# Side-chain substitutions in a minibinder against 6-carboxy-5,6,7,8-tetrahydropterin synthase

The starting design was a 68-residue minibinder that laid its third strand alongside a strand of its target, 6-carboxy-5,6,7,8-tetrahydropterin synthase, and rested a helix on the neighbouring surface.

Target sequence: MAKYYSKKKYGHERGLSAAFRQWSAESHCRFIHGYSLEFEFVFGAHELDENNWVVDFGGLKELELWLRQNFDHKTLVAFDDPMYSAFEDMHEKGIINMVSVKSTGCEMFANMAMEYASDMIRDLYGGRCWVESVSVREHGSNSAICRRE

Starting binder: GIEIYREYRLYARENPDGSLSYFLDVWILDKNGKILAIFYMRSSDKKEVEEAAKIAEAAYERLKKKYQ

Predicted starting complex, target first:
């Protein structure tokens, strides 16, 4: 348990509008659908820095850029989707902006963001602070959390 | 034609429990820095990441031909 936590939220107003499907699902999630995703990052530390911060929020511009590059008006497609080549065709014709990923869904997007943010924080701060969790919320009442292991 | 570029990373990192995860991170860009395609894979299965890398390579070659 860390003594201090701080949070940064990138809400749906940021326009991280992503489309995807979970191709193996038996539910409606097997169809292409889209949400304005919300990401919330929780950072932990046992000790504050010289400015009494867990992280400098002004130093998170690379994180926001990374989120936009992967989710902002993107269609995310799993490499093992049986229809992967159909998505590639749409991408080459300019009707989607495709990001290929291991798998789709809020849990997997939370994990993806956790991996990137953890590397970024380790590079910036060396271990004094870390990413404790990432939450991803789709445009319903549903969200998923990836916690530090 | 229009010049396109690729930033390509294929690497492994050690997990906290000592096991390895393998990563693919590929970005295909035009000369102005506009992102044309992104390929991201993390897996404990090195072969899965290598197959993803082949897909990203094929996509890069197709984009190069399209913009010649």
């Amino acid at each position: 348990m860390a003594k201090y936590y701080s949070k940064k939220k990138y809400g749906h107003e940021r326009g991280l509008s992503a489309a995807f499907r979970q191709w193996s699902a038996e539910s409606h999630c097997r169809f292409i659908h889209g949400y304005s995703l919300e990401f919330e990052f929780v950072f932990g530390a046992h000790e504050l820095d010289e400015n009494n911060w867990v992280v400098d929020f002004g130093g998170l511009k690379e994180l926001e850029l990374w989120l936009r590059q992967n989710f902002d008006h993107k269609t995310l497609v799993a490499f093992d989707d049986p229809m992967y080549s159909a998505f590639e065709d749409m991408h080459e014709k300019g009707i989607i902006n495709m990001v290929s990923v291991k798998s789709t869904g809020c849990e997997m997007f939370a994990n993806m963001a956790m991996e990137y943010a953890s590397d970024m924080i380790r590079d910036l701060y060396g271990g004094r602070c870390w990413v404790e969790s990432v939450s991803v919320r789709e445009h319903g009442s549903n969200s998923a959390i990836c916690r530090r292991e | 034609g229009i010049e396109i570029y690729r930033e390509y990373r294929l690497y492994a990192r050690e997990n906290p429990d000592g096991s390895l995860s393998y990563f693919l991170d590929v970005w295909i860009l035009d000369k102005n820095g506009k992102i044309l395609a992104i390929f991201y894979m993390r897996s404990s299965d090195k072969k899965e990441v290598e197959e993803a890398a082949k897909i990203a390579e094929a996509a890069y070659e197709r984009l190069k031909k399209k913009y010649q």

On the binder's third strand, I38 and Y40 made backbone hydrogen bonds with target S100, and Y40 also with K102. Binder F39 and M41, together with A52 and I55 from the helix, gathered around F79 in a target loop. Farther along the helix, binder R62 formed salt bridges with target E88 and E92.

All structures and outcomes here were computed, not measured, with each effect derived by comparing predicted interfaces. Every step made one substitution in the parent, meaning the best design up to that point.

## Step 1: I55K

I55K was predicted to improve binding. Like the isoleucine, the lysine on the binder's helix lay against target F79 and Y84, and elsewhere binder W27 picked up target W66. Lysine can cover aromatic rings with its methylenes while leaving its charge in solvent, although these contacts did not establish the cause of the gain. I55K was carried forward.

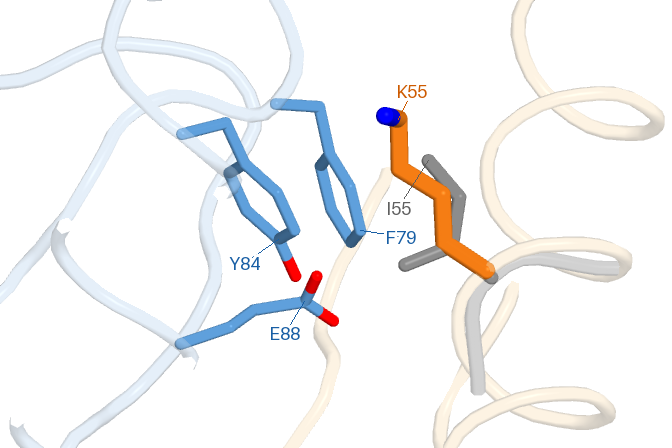
I55K beside target F79, Y84 and E88, with the old side chain gray, the new one orange and target residues blue. The close-ups each come from a single predicted structure, whose polar contacts are dashed; the discussion ignores those that don't recur across predictions.

## Step 2: M41I

Put simply, M41I left the binder predicted to stick about as well as before. On the third strand, isoleucine kept methionine's contacts with target F79 and K102, suggesting that either hydrophobic shape could serve. The parent retained M41.

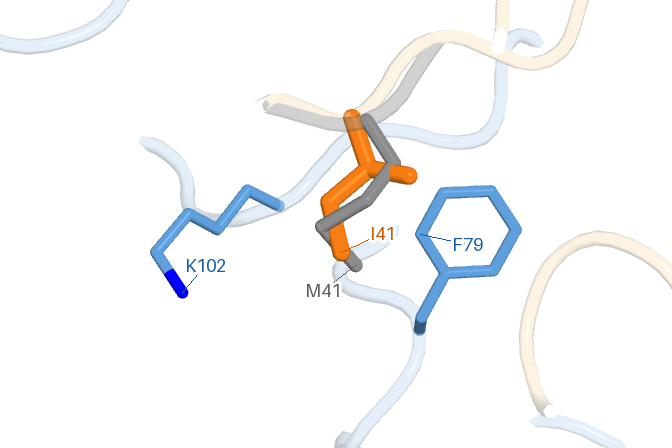
M41I with target F79 and K102.

## Step 3: F39V

As a variant of the parent, F39V was predicted to be a far weaker binder. The phenylalanine had reached from the third strand to target F79 and S100, and with valine the model could not place the binder reliably. Valine suits a strand, but probably left too much of the ring's space empty. F39 stayed.

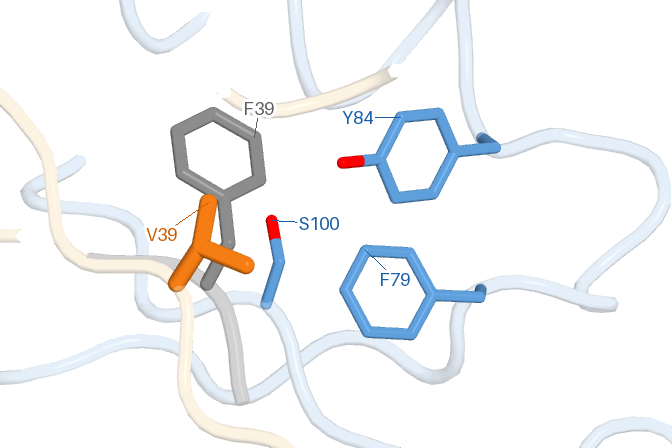
F39V with target F79, Y84 and S100.

## Step 4: Y40Q

Predicted binding stayed about level with Y40Q. The tyrosine had leaned on target M112 and hydrogen-bonded to E115. Glutamine gave up both, but kept the backbone pairing and found a hydrogen bond to target N70, which may have compensated. Binder W27 also let go of target W66. The parent was unchanged.

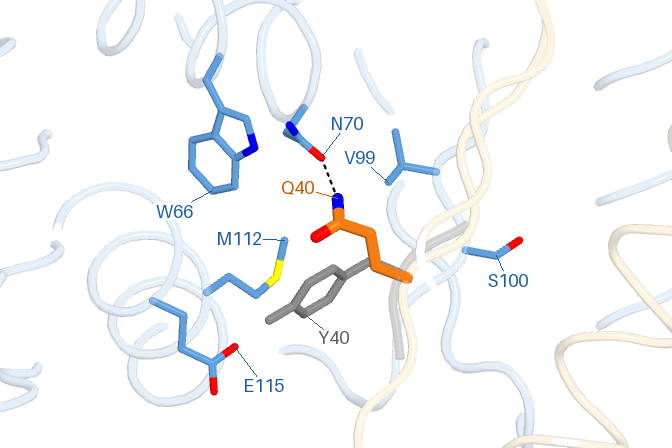
Y40Q among target W66, N70, V99, S100, M112 and E115.

## Step 5: A52W

For A52W, the prediction was a large loss of affinity. Alanine had sat against target F79 from the binder's helix, and the tryptophan variant yielded no dependable complex. Most likely an indole could not fit where a methyl group already met the target. A52 was kept.

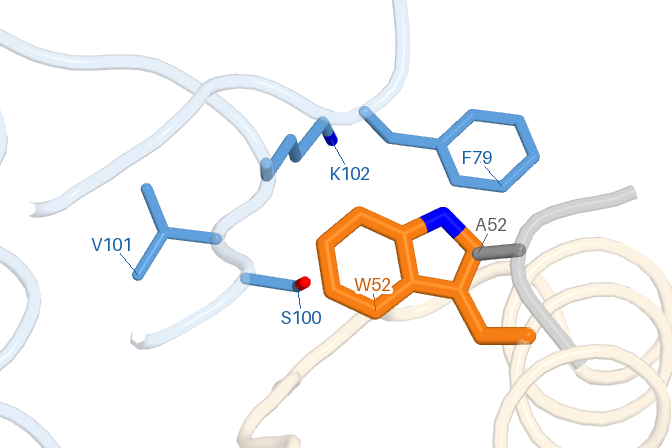
A52W with target F79, S100, V101 and K102.

## Step 6: L63R

The modelled complex suggested that L63R tightened binding. Leucine, on the binder's helix, had only grazed target E92; arginine brushed both H91 and E92, while binder W27 lost target W66. No salt bridge appeared, so a favourable charge near the acidic target helix was only a plausible explanation. L63R joined I55K in the parent.

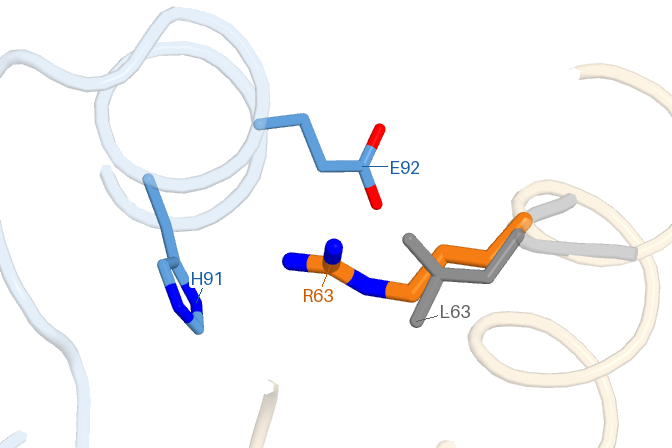
L63R near target H91 and E92.

## Step 7: A37V

A37V worsened predicted binding. Valine turned a glancing contact between the third strand and target H91 into real packing, and binder R63 and K66 gained hydrogen bonds to target H91 and the E92 backbone, respectively. However, binder Y40 lost its backbone bond with target K102, and binder W27 left target Q69. The extra bulk may have shifted the strand, so A37 remained.

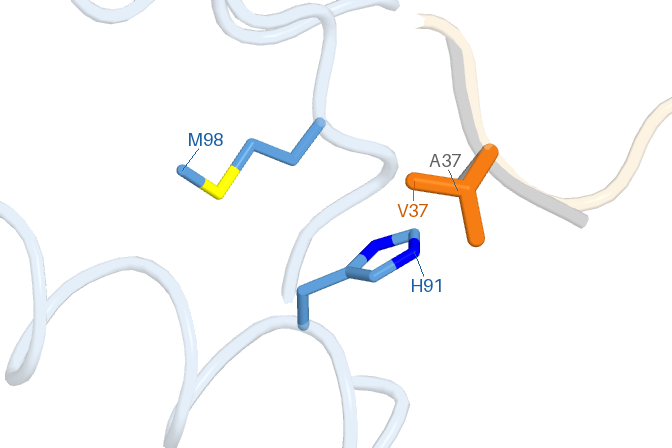
A37V with target H91 and M98.

## Step 8: S43E

S43E was expected to make the binder stick less tightly. Serine, on the third strand, had scarcely reached target K102. Glutamate made a backbone hydrogen bond to that residue, and binder S44 bonded to it too, but the new carboxylate lay near target E115 and binder E48 lost its salt bridge with K102. Repulsion and the broken ion pair probably outweighed the gains. S43 was retained.

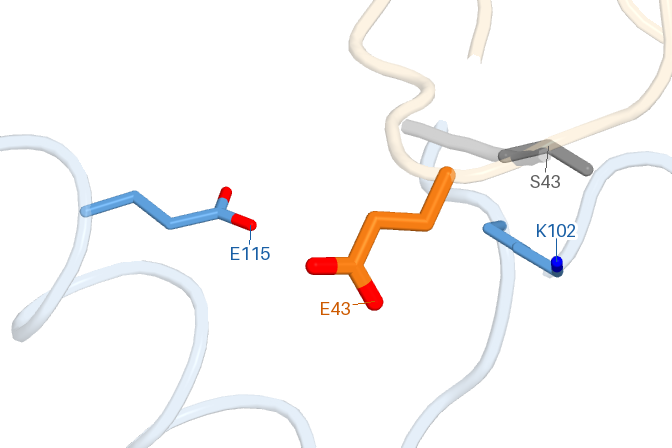
S43E with target K102 and E115.

## Step 9: R62Q

The R62Q variant was modelled as a much weaker binder than the parent. Arginine had bridged from the binder's helix to target E88 and E92, whereas the shorter, neutral glutamine held no lasting contact. Binder R63 gained a hydrogen bond to target H91, apparently a poor replacement for those salt bridges. R62 stayed.

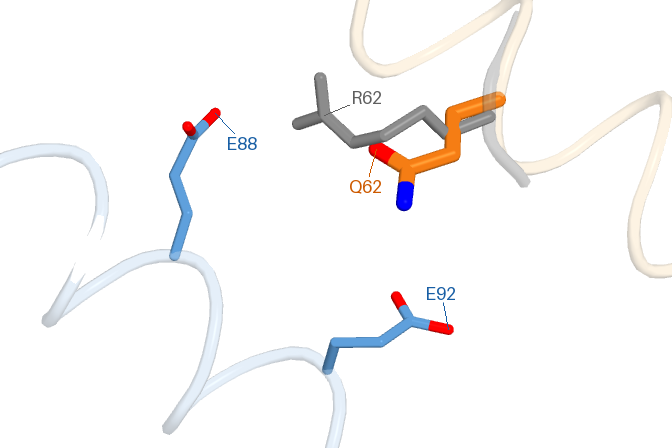
R62Q opposite target E88 and E92.

## Step 10: F39N

With F39N, predicted binding dropped steeply. The ring that had met target F79 and S100 became a small polar amide, and no trustworthy binding arrangement emerged. As with valine, the loss of a broad hydrophobic face was a likely cause, and the substitution was discarded.

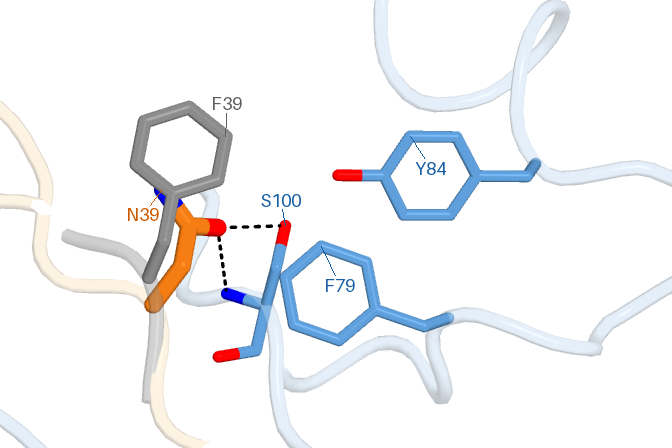
F39N with target F79, Y84 and S100.

## Step 11: K66Q

K66Q gave essentially no change in predicted affinity. Binder K66 had begun with a hydrogen bond to the backbone of target E92, but in this parent it merely skimmed that residue, as did glutamine. Charge seemed to matter little this far along the helix. The parent kept K66.

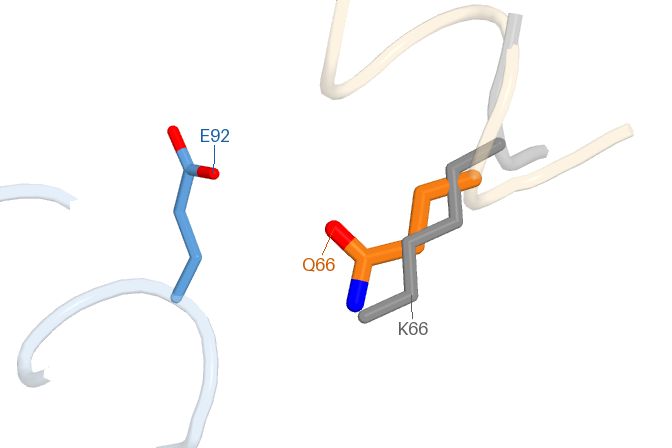
K66Q near target E92.

## Step 12: A52Y

The model suggested that A52Y greatly loosened binding. Where alanine had fitted against target F79, tyrosine left the binder without a credible placement. Taken with the tryptophan result, this pointed to a gap too tight for an aromatic ring. A52 remained.

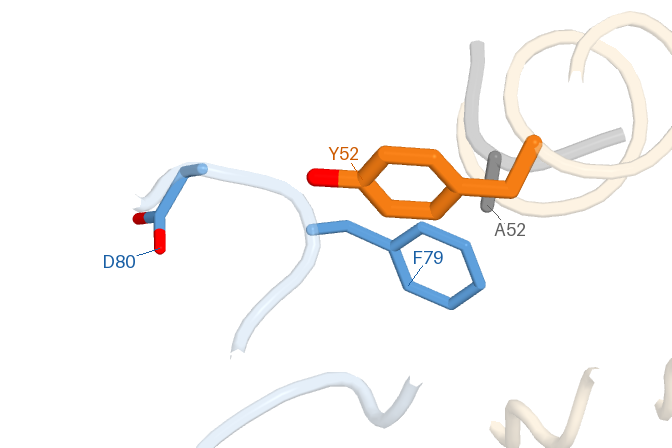
A52Y with target F79 and D80.

## Step 13: Y11T

Predicted binding held with Y11T. Tyrosine, on the binder's first strand, had only just reached target D119, and threonine made no consistent contact. There was apparently little to lose at this edge, and the parent stayed as it was.

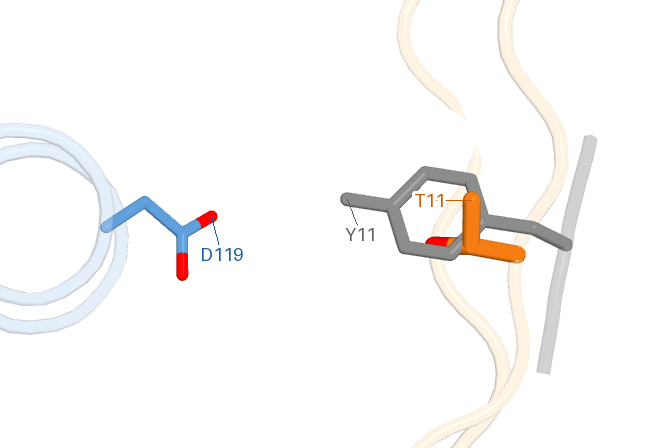
Y11T near target D119.

## Step 14: Y40W

Y40W was predicted to make the binder stick more tightly. In this parent, tyrosine's side chain lay against target M112; tryptophan spread over K102, M108 and M112 while preserving the backbone pairing. Elsewhere, binder R13 left both its partner D119 and the like-charged R122 on the target, binder R42 stopped packing against target E115, and binder D25 came near that same acid. The indole's broader hydrophobic coverage probably outweighed the costs. Y40W was carried forward with I55K and L63R.

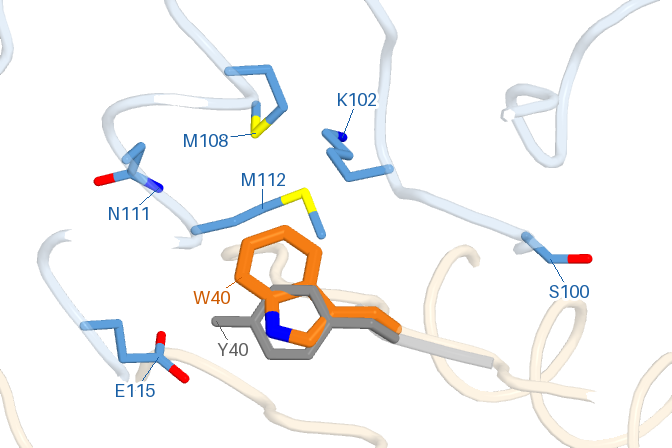
Y40W among target S100, K102, M108, N111, M112 and E115.

## Step 15: K55Y

K55Y produced a far weaker binder in the prediction. By now the lysine rested only on target Y84, and tyrosine touched F79 as well. Yet binder W40 lost both its packing and its backbone bond with target K102, even as binder R13 returned to target D119 and R122. A rigid ring on the helix may have levered the binder away from its better seating. K55 was kept.

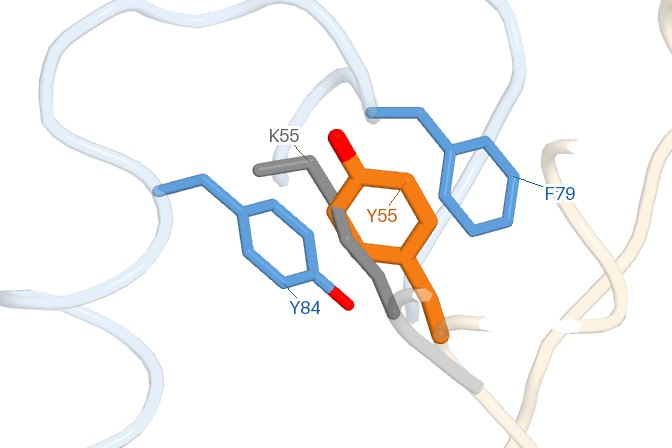
K55Y with target F79 and Y84.

## Step 16: W27F

Computed binding remained roughly level with W27F. Tryptophan had extended from the binder's second strand to target Q69, while the smaller phenylalanine made no persistent contact. That interaction appeared dispensable, and the parent retained W27.

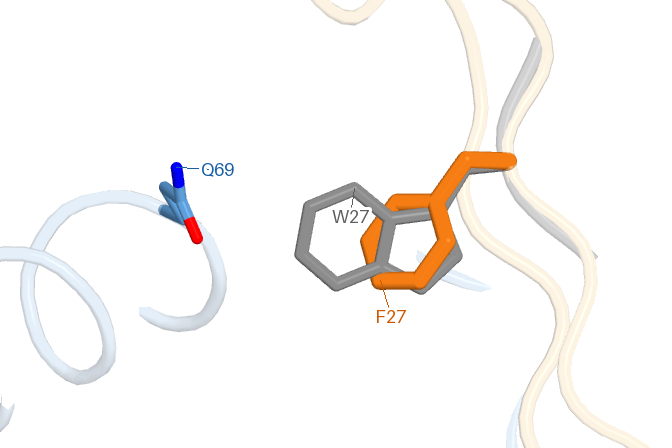
W27F near target Q69.

## Step 17: I38E

For I38E, a severe loss of affinity was predicted. Isoleucine had lain against target V99 while its backbone paired with S100; with glutamate, the model found no convincing way to dock the binder. Burying a carboxylate against a valine is costly, and may have undone the strand pairing. I38 stayed.

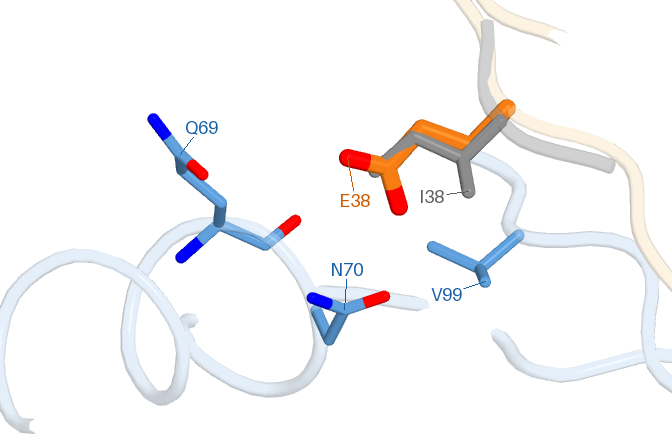
I38E, laid onto the parent's pose, with target Q69, N70 and V99.

## Step 18: F39I

The prediction for F39I was a sharp weakening of binding. Phenylalanine's contacts with target F79 and S100 again gave way to an uncertain complex. Isoleucine is strongly hydrophobic, so the site probably needed the ring's size and flat shape as well. F39 was retained.

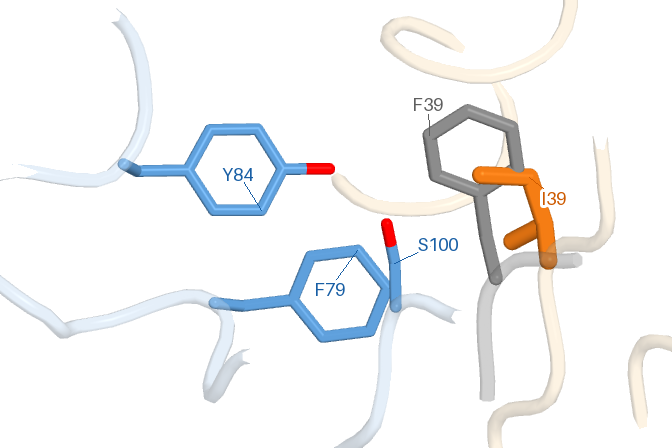
F39I with target F79, Y84 and S100.

## Step 19: W40Q

W40Q worsened predicted binding. Glutamine again hydrogen-bonded to target N70 and kept the backbone pairing with S100, but lost the indole's packing against K102, M108 and M112 and the backbone bond to K102. Binder E48 also stopped packing against target K102, while binder R13 and I38 regained peripheral contacts. Glutamine had matched tyrosine earlier, so falling short of tryptophan fitted the idea that the indole's coverage was what helped. W40 remained.

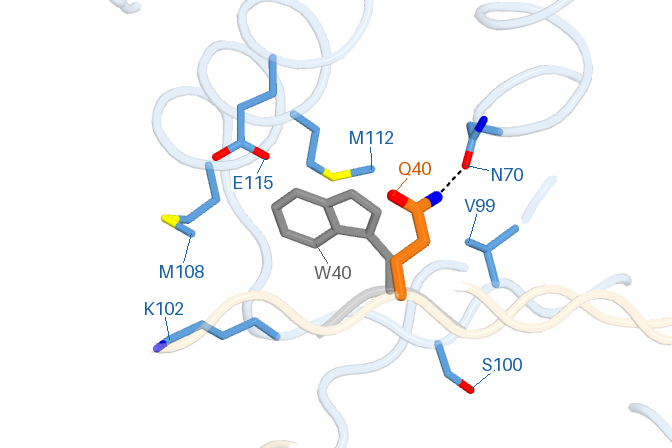
W40Q among target N70, V99, S100, K102, M108, M112 and E115.

## The resulting design

The best design combined I55K, L63R and Y40W. It was predicted to bind far better than the starting design, with a confidently modelled interface.

Final binder: GIEIYREYRLYARENPDGSLSYFLDVWILDKNGKILAIFWMRSSDKKEVEEAAKKAEAAYERRKKKYQ

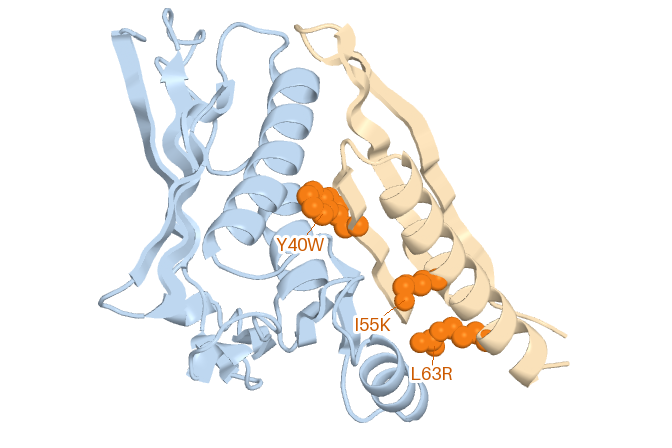
The whole final complex, with the target pale blue, the binder pale orange and the side chains that differ from the start as orange spheres.

## What this target wants from a binder

The predictions favoured a binder strand paired with target S100 and K102, with hydrophobic side chains on both faces. On one face, they preferred isoleucine to glutamate at binder position 38, against target V99, and tryptophan to tyrosine or glutamine at 40, over target M108 and M112. On the other, around target F79, they called for phenylalanine at binder position 39 and accepted methionine or isoleucine at 41.

On the binder's helix, they favoured a small alanine at 52 against target F79, a flexible lysine at 55 against target Y84, and arginine at 62 for target E88 and E92. Another arginine at 63 helped, for less certain reasons. Binder positions 11, 27 and 66 tolerated the replacements tried.

The changes to avoid, according to the predictions, were shrinking binder F39, neutralising R62, placing aromatic rings at 52 or 55, enlarging A37 to valine, and introducing acid at 38 or 43. New local contacts did not pay when they came with a weakened hold on target K102.